Reading an antibody interface with a PqqD family protein

The starting design was an antibody Fv modelled against a PqqD family protein from Thioclava, its loops resting on the target's helices and a neighbouring strand. All structures and outcomes here came from computation, with nothing measured in an assay.

Target sequence: MNAMSQYRVRSECVACPYGDGVAILDLNSNAYFSLDSIGAIVWNLLGDEKSVEEIIDTISGAYSVPRDTVAEDVSVLLTDLHENGLVEAS

Starting design: VH: EVQLVESGGGLVKPGGSLRLSCAASGFTFSRFTMHWVRQTPEKRLEWVATIIPVGGKTYFPDSVKGRFTISRDNAKNSLYLQMNSLRAEDTAVYYCARFKRLVPEGGPPMEDVWGQGTTVTVSS VL: DIVMTQTPLSLSVTPGQPASISCKSSQRLRNLFGNDQLNWYLQKPGQSPQLLIYYASDRASGVPDRFSGSGSGTDFTLKISRVEAEDVGVYYCMQNLGFPLTFGGGTKVEIK

Modelled complex:
Amino acid sequence: MNAMSQYRVRSECVACPYGDGVAILDLNSNAYFSLDSIGAIVWNLLGDEKSVEEIIDTISGAYSVPRDTVAEDVSVLLTDLHENGLVEAS
Amino acid sequence: EVQLVESGGGLVKPGGSLRLSCAASGFTFSRFTMHWVRQTPEKRLEWVATIIPVGGKTYFPDSVKGRFTISRDNAKNSLYLQMNSLRAEDTAVYYCARFKRLVPEGGPPMEDVWGQGTTVTVSS
Amino acid sequence: DIVMTQTPLSLSVTPGQPASISCKSSQRLRNLFGNDQLNWYLQKPGQSPQLLIYYASDRASGVPDRFSGSGSGTDFTLKISRVEAEDVGVYYCMQNLGFPLTFGGGTKVEIK
């Protein structure tokens, strides 16, 4: 847990705002997904090519949540996105 | 057909070693976090190890940390558990598992998958 | 470590009657995204565990609607509205909020 894996949004995935979050379409599978609230923030920051560390810092600062808690939850989200084929390791 | 099949269980003396294998099929194995969970003779379930697909990070409870190692071979769709310095309390049925994805919403269902289990008995 | 306390240890239920199982965690299971990281599993005789409920209240694919999960924070309940013979087995709760992942002690459900 001392080094963070890095991720980027797969180019085959397109997203648009949807409610308080984002809707994501995987053009390869025609599957669609959604993320709301803080999950959408993570997605959008990945789309802006921010590092995992930058994403954690942004959320920790904006929501006044301890950095370790944010790191744990963001890491789980990124693993879930990777398992669904929405992001790739970079 | 999504499947996980464990092998390598058996009888071993305290202090001994054993290596469990789990063969995966029907899904893109390299993409998923994989786990080992054991069930004791008292029917308690205990999480034993986790390996993350990206970066290869591993996690263990204190009860096995330093004695057990989890690894994967993505080219062979295989998960491994190396168990060293075995103790009587390690006697259990060992399952490999892929847990259901919890975030994001949508997409094809990716359900829990558990193998049938392999029995490890640690006895003098 | 998050301790999961499950009650009762066993239930003997007349077919068609309801059953209720409690699971209490030693700390809140809610993650940053607002989800309670609490699963319920059933292990039928001779089988491996199967997921029934995730996020405390969401049924897994193929799980009949007689199974329902409720609760939030630290107190969670699994209910079976009408117990059937196929529901026999051991029920477990599990938290996957953080490592170590921990299970409740199990509740054996039998038919009278």
């Amino acid at each position: 847990m001392n080094a963070m894996s890095q991720y980027r949004v797969r180019s085959e995935c397109v997203a648009c705002p949807y409610g308080d979050g984002v809707a994501i379409l995987d053009l390869n599978s025609n599957a669609y997904f959604s993320l709301d609230s803080i999950g959408a923030i993570v997605w959008n920051l990945l789309g802006d090519e921010k590092s995992v560390e930058e994403i954690i810092d942004t959320i920790s600062g904006a929501y006044s949540v301890p950095r370790d808690t944010v790191a744990e939850d963001v890491s789980v989200l990124l693993t879930d996105l990777h398992e669904n084929g929405l992001v790739e390791a970079s | 057909e999504v499947q996980l099949v464990e092998s390598g269980g058996g009888l071993v003396k305290p202090g001994g070693s054993l290596r469990l294998s789990c063969a995966a099929s029907g899904f893109t194995f390299s993409r998923f976090t994989m786990h080992w969970v054991r069930q004791t003779p008292e029917k308690r379930l205990e999480w034993v190890a986790t390996i993350i697909p990206v970066g290869g990070k591993t996690y263990f409870p204190d009860s096995v940390k330093g004695r057990f190692t989890i690894s994967r071979d993505n080219a062979k769709n295989s998960l491994y558990l190396q168990m060293n310095s075995l103790r009587a309390e390690d006697t259990a049925v060992y399952y490999c598992a892929r847990f259901k994805r919890l975030v994001p919403e949508g997409g094809p269902p990716m359900e829990d998958v558990w193998g049938q289990g392999t029995t490890v008995t640690v006895s003098s | 470590d998050i301790v999961m306390t499950q009650t009762p240890l066993s239930l003997s239920v007349t077919p068609g009657q309801p059953a209720s199982i409690s699971c209490k965690s030693s700390q809140r299971l809610r993650n940053l995204f607002g989800n309670d990281q609490l699963n319920w599993y059933l292990q039928k005789p001779g089988q491996s565990p199967q997921l029934l409920i995730y996020y405390a209240s969401d049924r897994a694919s193929g799980v009949p609607d007689r199974f329902s999960g409720s609760g939030s924070g630290t107190d969670f309940t699994l209910k079976i509205s009408r117990v059937e013979a196929e529901d026999v087995g051991v029920y477990y709760c599990m938290q996957n909020l953080g490592f170590p992942l921990t299970f409740g002690g199990g509740t054996k459900v039998e038919i009278k």

Numbering runs sequentially along each chain and follows no antibody scheme. Heavy-chain R31, F32 and T33 in CDR-H1 gathered around target H82 and E83, while heavy-chain V54 in CDR-H2 lay against target S5, Y7, H82 and A89. CDR-H3 crossed the helix bearing target D80 and paired its backbone with target Y32 and S34. Light-chain L32 and F33 in CDR-L1 covered a largely nonpolar patch around target I38. Each mutant was compared with the incumbent, the best design so far.

The first mutant swapped light-chain L to M at position 32 and came out far behind in the prediction. Leucine had nestled against target I38, V65, V70 and D73, its backbone hydrogen-bonded to D73. The mutant could not be placed reliably on the target. Since methionine is also hydrophobic, the patch probably selected for shape as well.

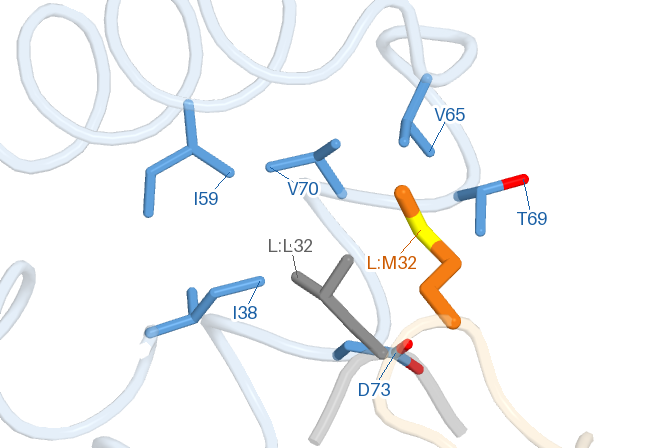
Light-chain L to M at position 32, laid onto the earlier pose, with the old side chain gray, the new one orange and target residues including I38, V65, V70 and D73 blue. The close-ups each come from a single predicted structure, whose polar contacts are dashed; the text goes by what most predictions agree on, which may be fewer bonds.

Two heavy-chain swaps, S to Q at position 30 and V to M at position 54, together gave far lower predicted affinity. Serine had only grazed target H82, whereas valine had been seated among target S5, Y7, H82 and A89. No dependable pose emerged. Lengthening the well-packed valine seemed the likelier cause, but the pair did not separate the effects.

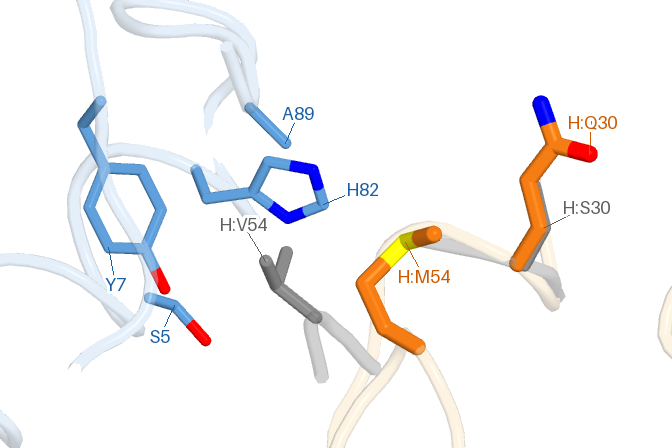
Heavy-chain S to Q at position 30 and V to M at position 54, laid onto the earlier pose beside target S5, Y7, H82 and A89.

Heavy-chain V to R at position 54, made alone, also finished far behind in the prediction. The model found no convincing placement to compare with valine's packing. Arginine and methionine differ in charge but are both long and flexible, suggesting that the space beside target Y7 and A89 suited a compact side chain.

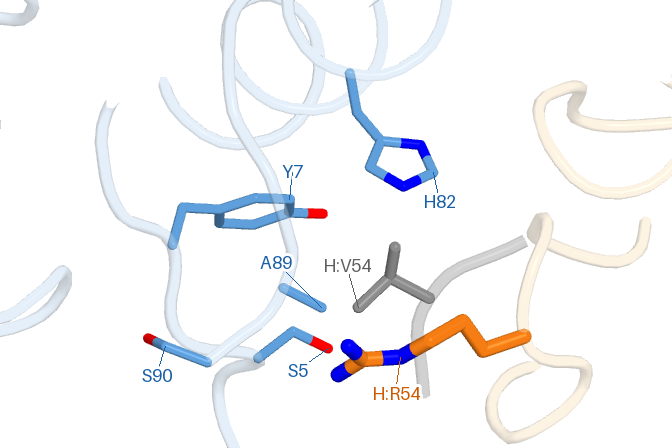
Heavy-chain V to R at position 54, overlaid on the earlier pose with target S5, Y7, H82, A89 and S90.

With light-chain L to V at position 32, predicted affinity fell sharply. Again the docking was uncertain. Valine is shorter than leucine and branches closer to the backbone, so it may have failed to reach target V65 and V70. Together with methionine, it indicated that hydrophobicity alone was insufficient here.

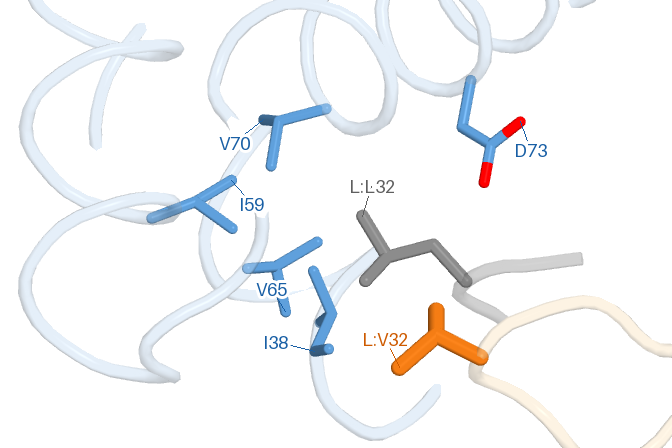
Light-chain L to V at position 32, overlaid on the earlier pose with target I38, I59, V65, V70 and D73.

Swapping heavy-chain G to S at position 55 left the mutant far behind in the prediction. Glycine had merely brushed target S5, and the mutant had no trustworthy pose. So faint a contact did not explain so large a loss.

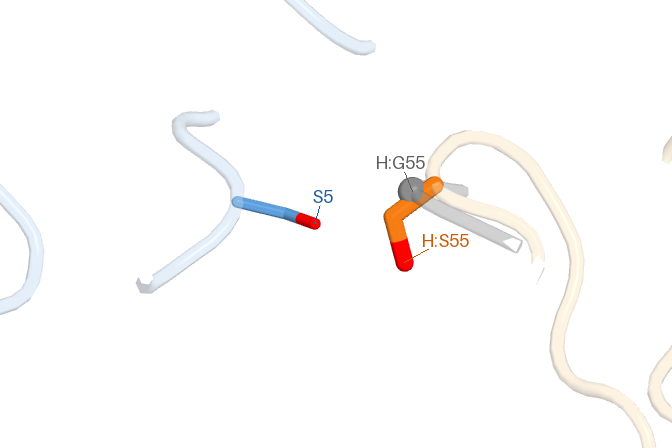
Heavy-chain G to S at position 55, laid onto the earlier pose near target S5.

Heavy-chain F to H at position 32 came out ahead in the prediction and became the incumbent. Both rings rested against target E83, and a polar histidine plausibly made a better neighbour for that carboxylate. Nearby, heavy-chain R31 now hydrogen-bonded to the backbone of target H82 instead of bonding through its own backbone. Heavy-chain T33 lost its hydrogen bonds to target E83, so the gain came despite some lost contacts.

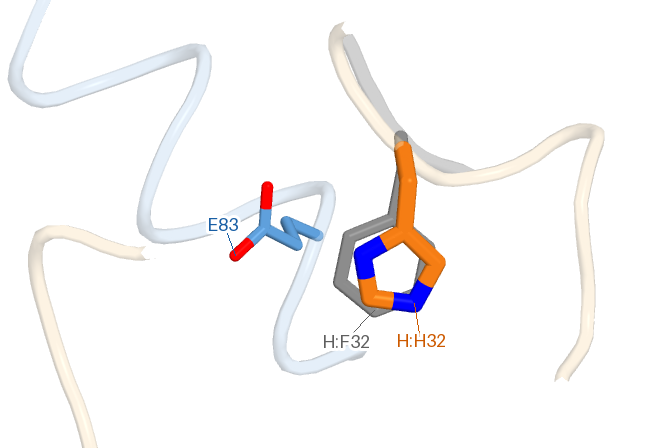
Heavy-chain F to H at position 32, beside target E83.

Light-chain G to R at position 34 raised predicted affinity and was carried forward. Glycine's backbone had hydrogen-bonded to target D36, which arginine only skimmed. Elsewhere, heavy-chain R31 gained a hydrogen bond to the backbone of target V87, and the backbone of heavy-chain T33 regained its bond to target E83. A positive charge near an aspartate may have helped, although the direct contact was too faint to establish that.

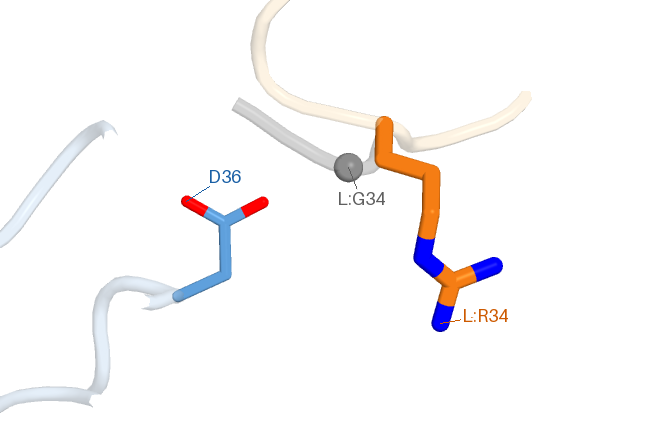
Light-chain G to R at position 34, beside target D36.

The mutant with heavy-chain P to V at position 104 fell far behind this incumbent in the prediction. Proline had leaned on target F33. Valine also reached target L35, D80 and L81 and made a backbone hydrogen bond to D80, but heavy-chain R31 lost its bonds to target H82 and V87 and its salt bridge with E88. The added local packing may have come at the expense of fit elsewhere.

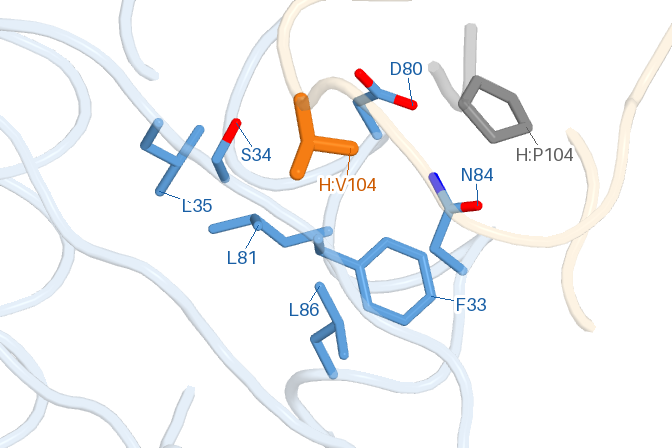
Heavy-chain P to V at position 104, with the old binder laid onto the new pose near target F33, L35, D80 and L81.

Predicted affinity was likewise far lower for heavy-chain P to I at position 104. Isoleucine kept the contact with target F33, added L35, L81 and N84, and bonded through its backbone to D80. Its loop neighbours gained contacts too, yet heavy-chain R31 lost its bond to target V87 and heavy-chain K100 its salt bridge with target E83. Valine and isoleucine both branch beside the backbone, which perhaps reseated the loop unfavorably.

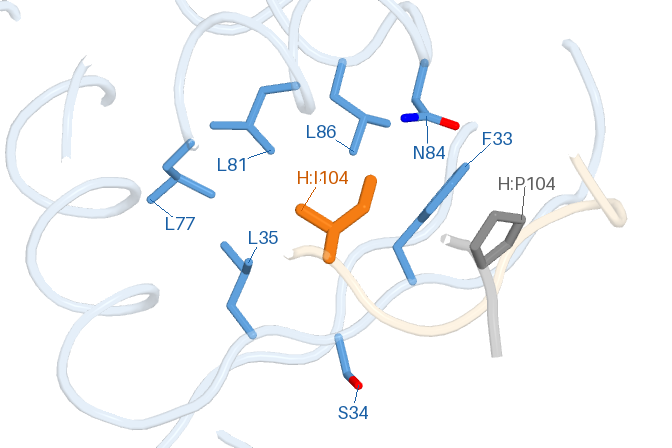
Heavy-chain P to I at position 104, with the old binder laid onto the new pose near target F33, L35, L81 and N84.

Heavy-chain R to K at position 31 came out behind in the prediction. Arginine had lain against target H82 and E83, hydrogen-bonded to the backbones of H82 and V87, and paired with E88. Lysine held no lasting contact, and the pose shifted. Charge alone apparently could not replace arginine's flat guanidinium group, which donates hydrogen bonds in several directions.

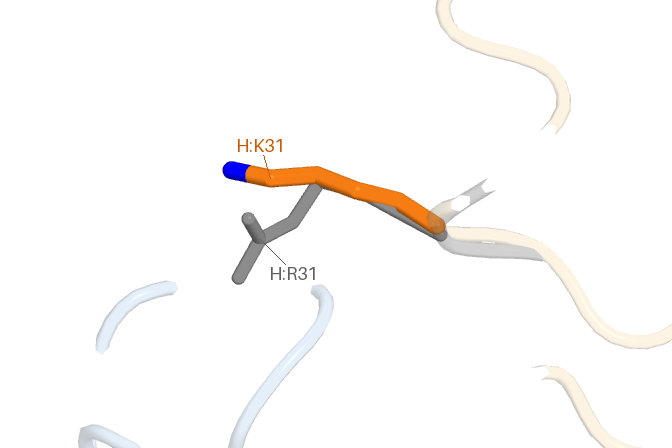
Heavy-chain R to K at position 31, with the old binder laid onto the new pose and no target residue close enough to draw.

Heavy-chain R to G at position 31 also lowered predicted affinity. Glycine retained only a glancing touch on target H82 and E83, while heavy-chain H32 and K100 lost their contacts with target E83. Like the lysine result, this suggested that arginine's side chain helped anchor this edge of the interface.

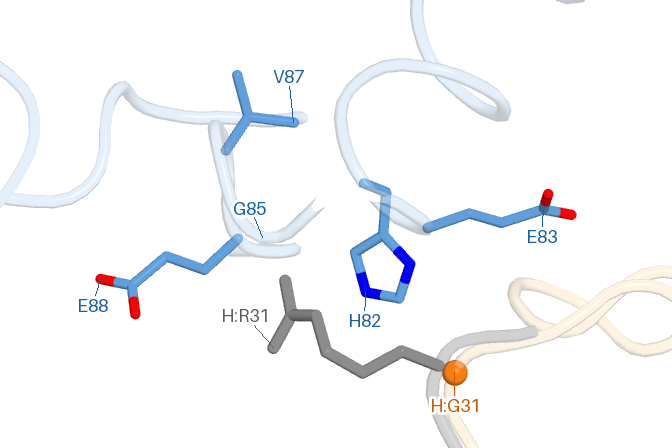
Heavy-chain R to G at position 31, with target H82, E83, G85, V87 and E88.

A swap of heavy-chain E to Y at position 105 put the mutant far behind in the prediction. Glutamate had rested against target Y32, paired backbones with it and hydrogen-bonded to target S34. With tyrosine, the model could not settle on a pose. The bulky ring may have been incompatible with that close, polar approach to the strand.

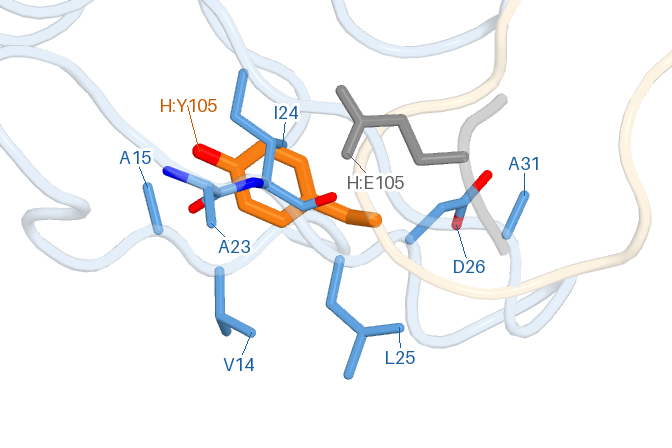
Heavy-chain E to Y at position 105, laid onto the earlier pose near target V14, A15, A23, I24, L25, D26 and A31.

Light-chain Q to N at position 37 and light-chain P to R at position 100 together came out ahead in the prediction, and both entered the incumbent. Neither position touched the target steadily, before or after. Heavy-chain R31 and T33 gained hydrogen bonds to target H82 and E83 respectively, and heavy-chain P53 met target T79, while the salt bridges to target E83 and E88 disappeared. The benefit was presumably indirect, and neither swap could be credited alone.

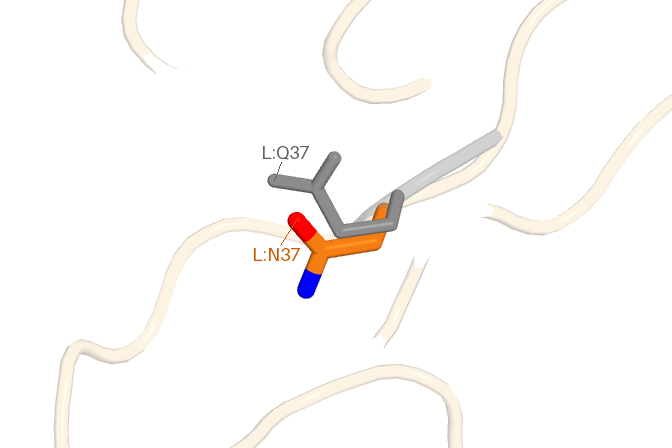
Light-chain Q to N at position 37, with no target residue near enough to draw.

Heavy-chain P to A at position 108 left predicted affinity about the same, so the incumbent stayed. Proline had lightly brushed target S29, N30 and A31, and alanine brushed only A31. The ring appeared to contribute little at this margin.

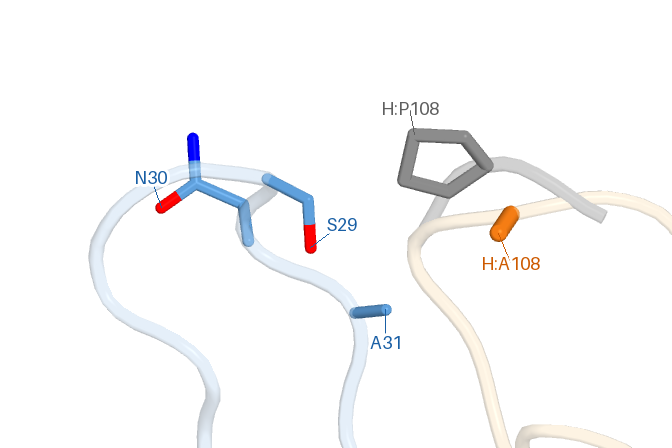
Heavy-chain P to A at position 108, near target S29, N30 and A31.

Combining heavy-chain P to G at position 104 with light-chain R to K at position 34 produced a near tie in the prediction, and neither swap was kept. Glycine only grazed target Y32 and F33, while lysine reduced what had become a salt bridge with target D36 to a faint touch. CDR-H3 lost hydrogen bonds to the strand, and light-chain F99 gained contact with target S75. Unless the swaps offset each other, position 104 tolerated losing its side chain better than gaining a branched one.

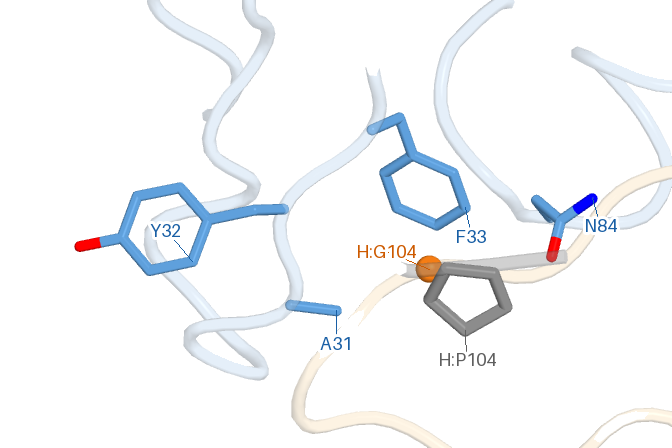
Heavy-chain P to G at position 104, with target A31, Y32, F33 and N84.

Heavy-chain G to T at position 55, paired with light-chain F to H at position 33, ran about level in the prediction and was not adopted. Phenylalanine had sat among target I38, G39, V42, D73, V74 and L77. In a shifted pose, histidine only skirted target S34, L35, D36 and D80, while light-chain L32 paired backbones with target D36. New contacts may have compensated for lost ones. The result also cautioned against reading the earlier serine mutant as proof that position 55 required glycine.

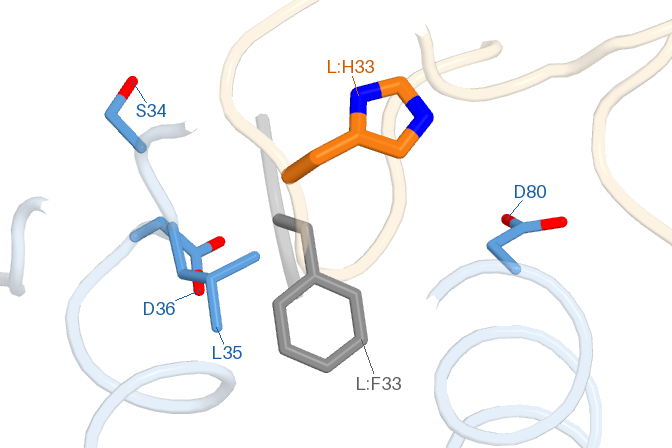
Light-chain F to H at position 33, with the old binder laid onto the new pose near target S34, L35, D36 and D80.

Predicted affinity hardly moved with heavy-chain M to V at position 110, and methionine was retained. It had reached target N84, whereas the shorter valine made no persistent contact. That interaction seemed dispensable.

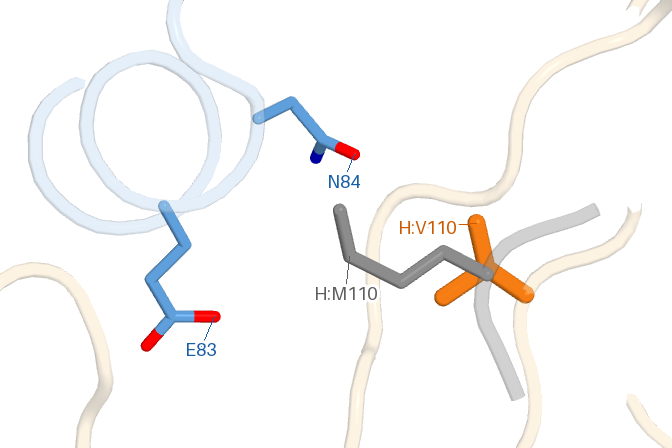
Heavy-chain M to V at position 110, near target E83 and N84.

Heavy-chain V to P at position 103 roughly matched the incumbent in the prediction without replacing it. Both residues made only slight contact with target F33. Heavy-chain G106 lost its backbone bond to target Y32 and light-chain L32 its contact with target I38, while light-chain F99 met target S75, with little apparent net effect.

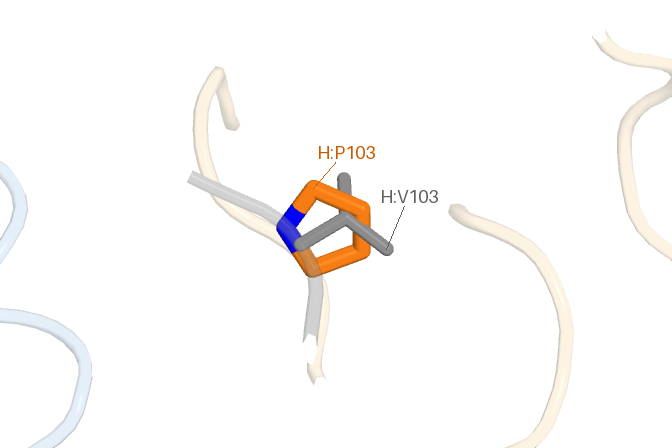
Heavy-chain V to P at position 103, with no target residue close enough to show.

The best design overall carried heavy-chain F to H at position 32, plus light-chain G to R at position 34, Q to N at position 37 and P to R at position 100. It came out far ahead of the start in the prediction, with a confidently modelled interface.

Final design: VH: EVQLVESGGGLVKPGGSLRLSCAASGFTFSRHTMHWVRQTPEKRLEWVATIIPVGGKTYFPDSVKGRFTISRDNAKNSLYLQMNSLRAEDTAVYYCARFKRLVPEGGPPMEDVWGQGTTVTVSS VL: DIVMTQTPLSLSVTPGQPASISCKSSQRLRNLFRNDNLNWYLQKPGQSPQLLIYYASDRASGVPDRFSGSGSGTDFTLKISRVEAEDVGVYYCMQNLGFRLTFGGGTKVEIK

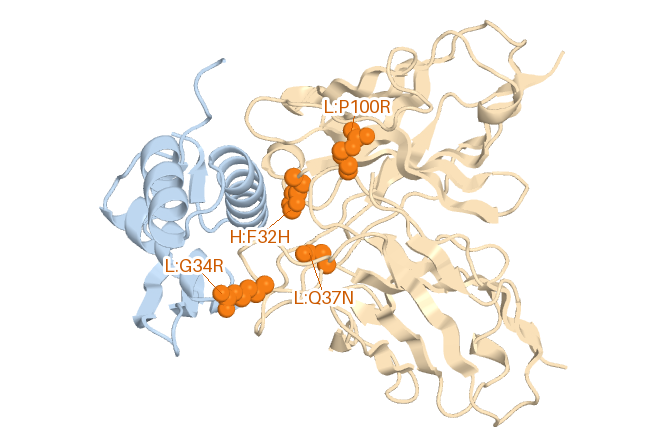
The whole final complex, with the target pale blue, the binder pale orange and the side chains that differ from the start as orange spheres.

Around target H82 and E83, the predictions favored heavy-chain arginine at 31 and histidine at 32, with T33 supplying hydrogen bonds. They favored closely fitting hydrophobic residues at heavy-chain 54, where valine met target Y7 and A89, and at light-chain 32, where leucine met target I38 and V70. Along the target strand they favored heavy-chain proline at 104, or possibly glycine, followed by glutamate at 105. In the light chain, they preferred a positive residue at 34 near target D36, and N37 and R100 as a pair.

The swaps to avoid were long side chains at heavy-chain 54, valine or isoleucine at 104, tyrosine at 105, lysine or glycine at 31 and serine at 55, along with methionine or valine at light-chain 32. Heavy-chain 103, 108 and 110 offered more freedom. Against this target, neither chemical similarity nor extra local packing guaranteed that predicted affinity would be preserved.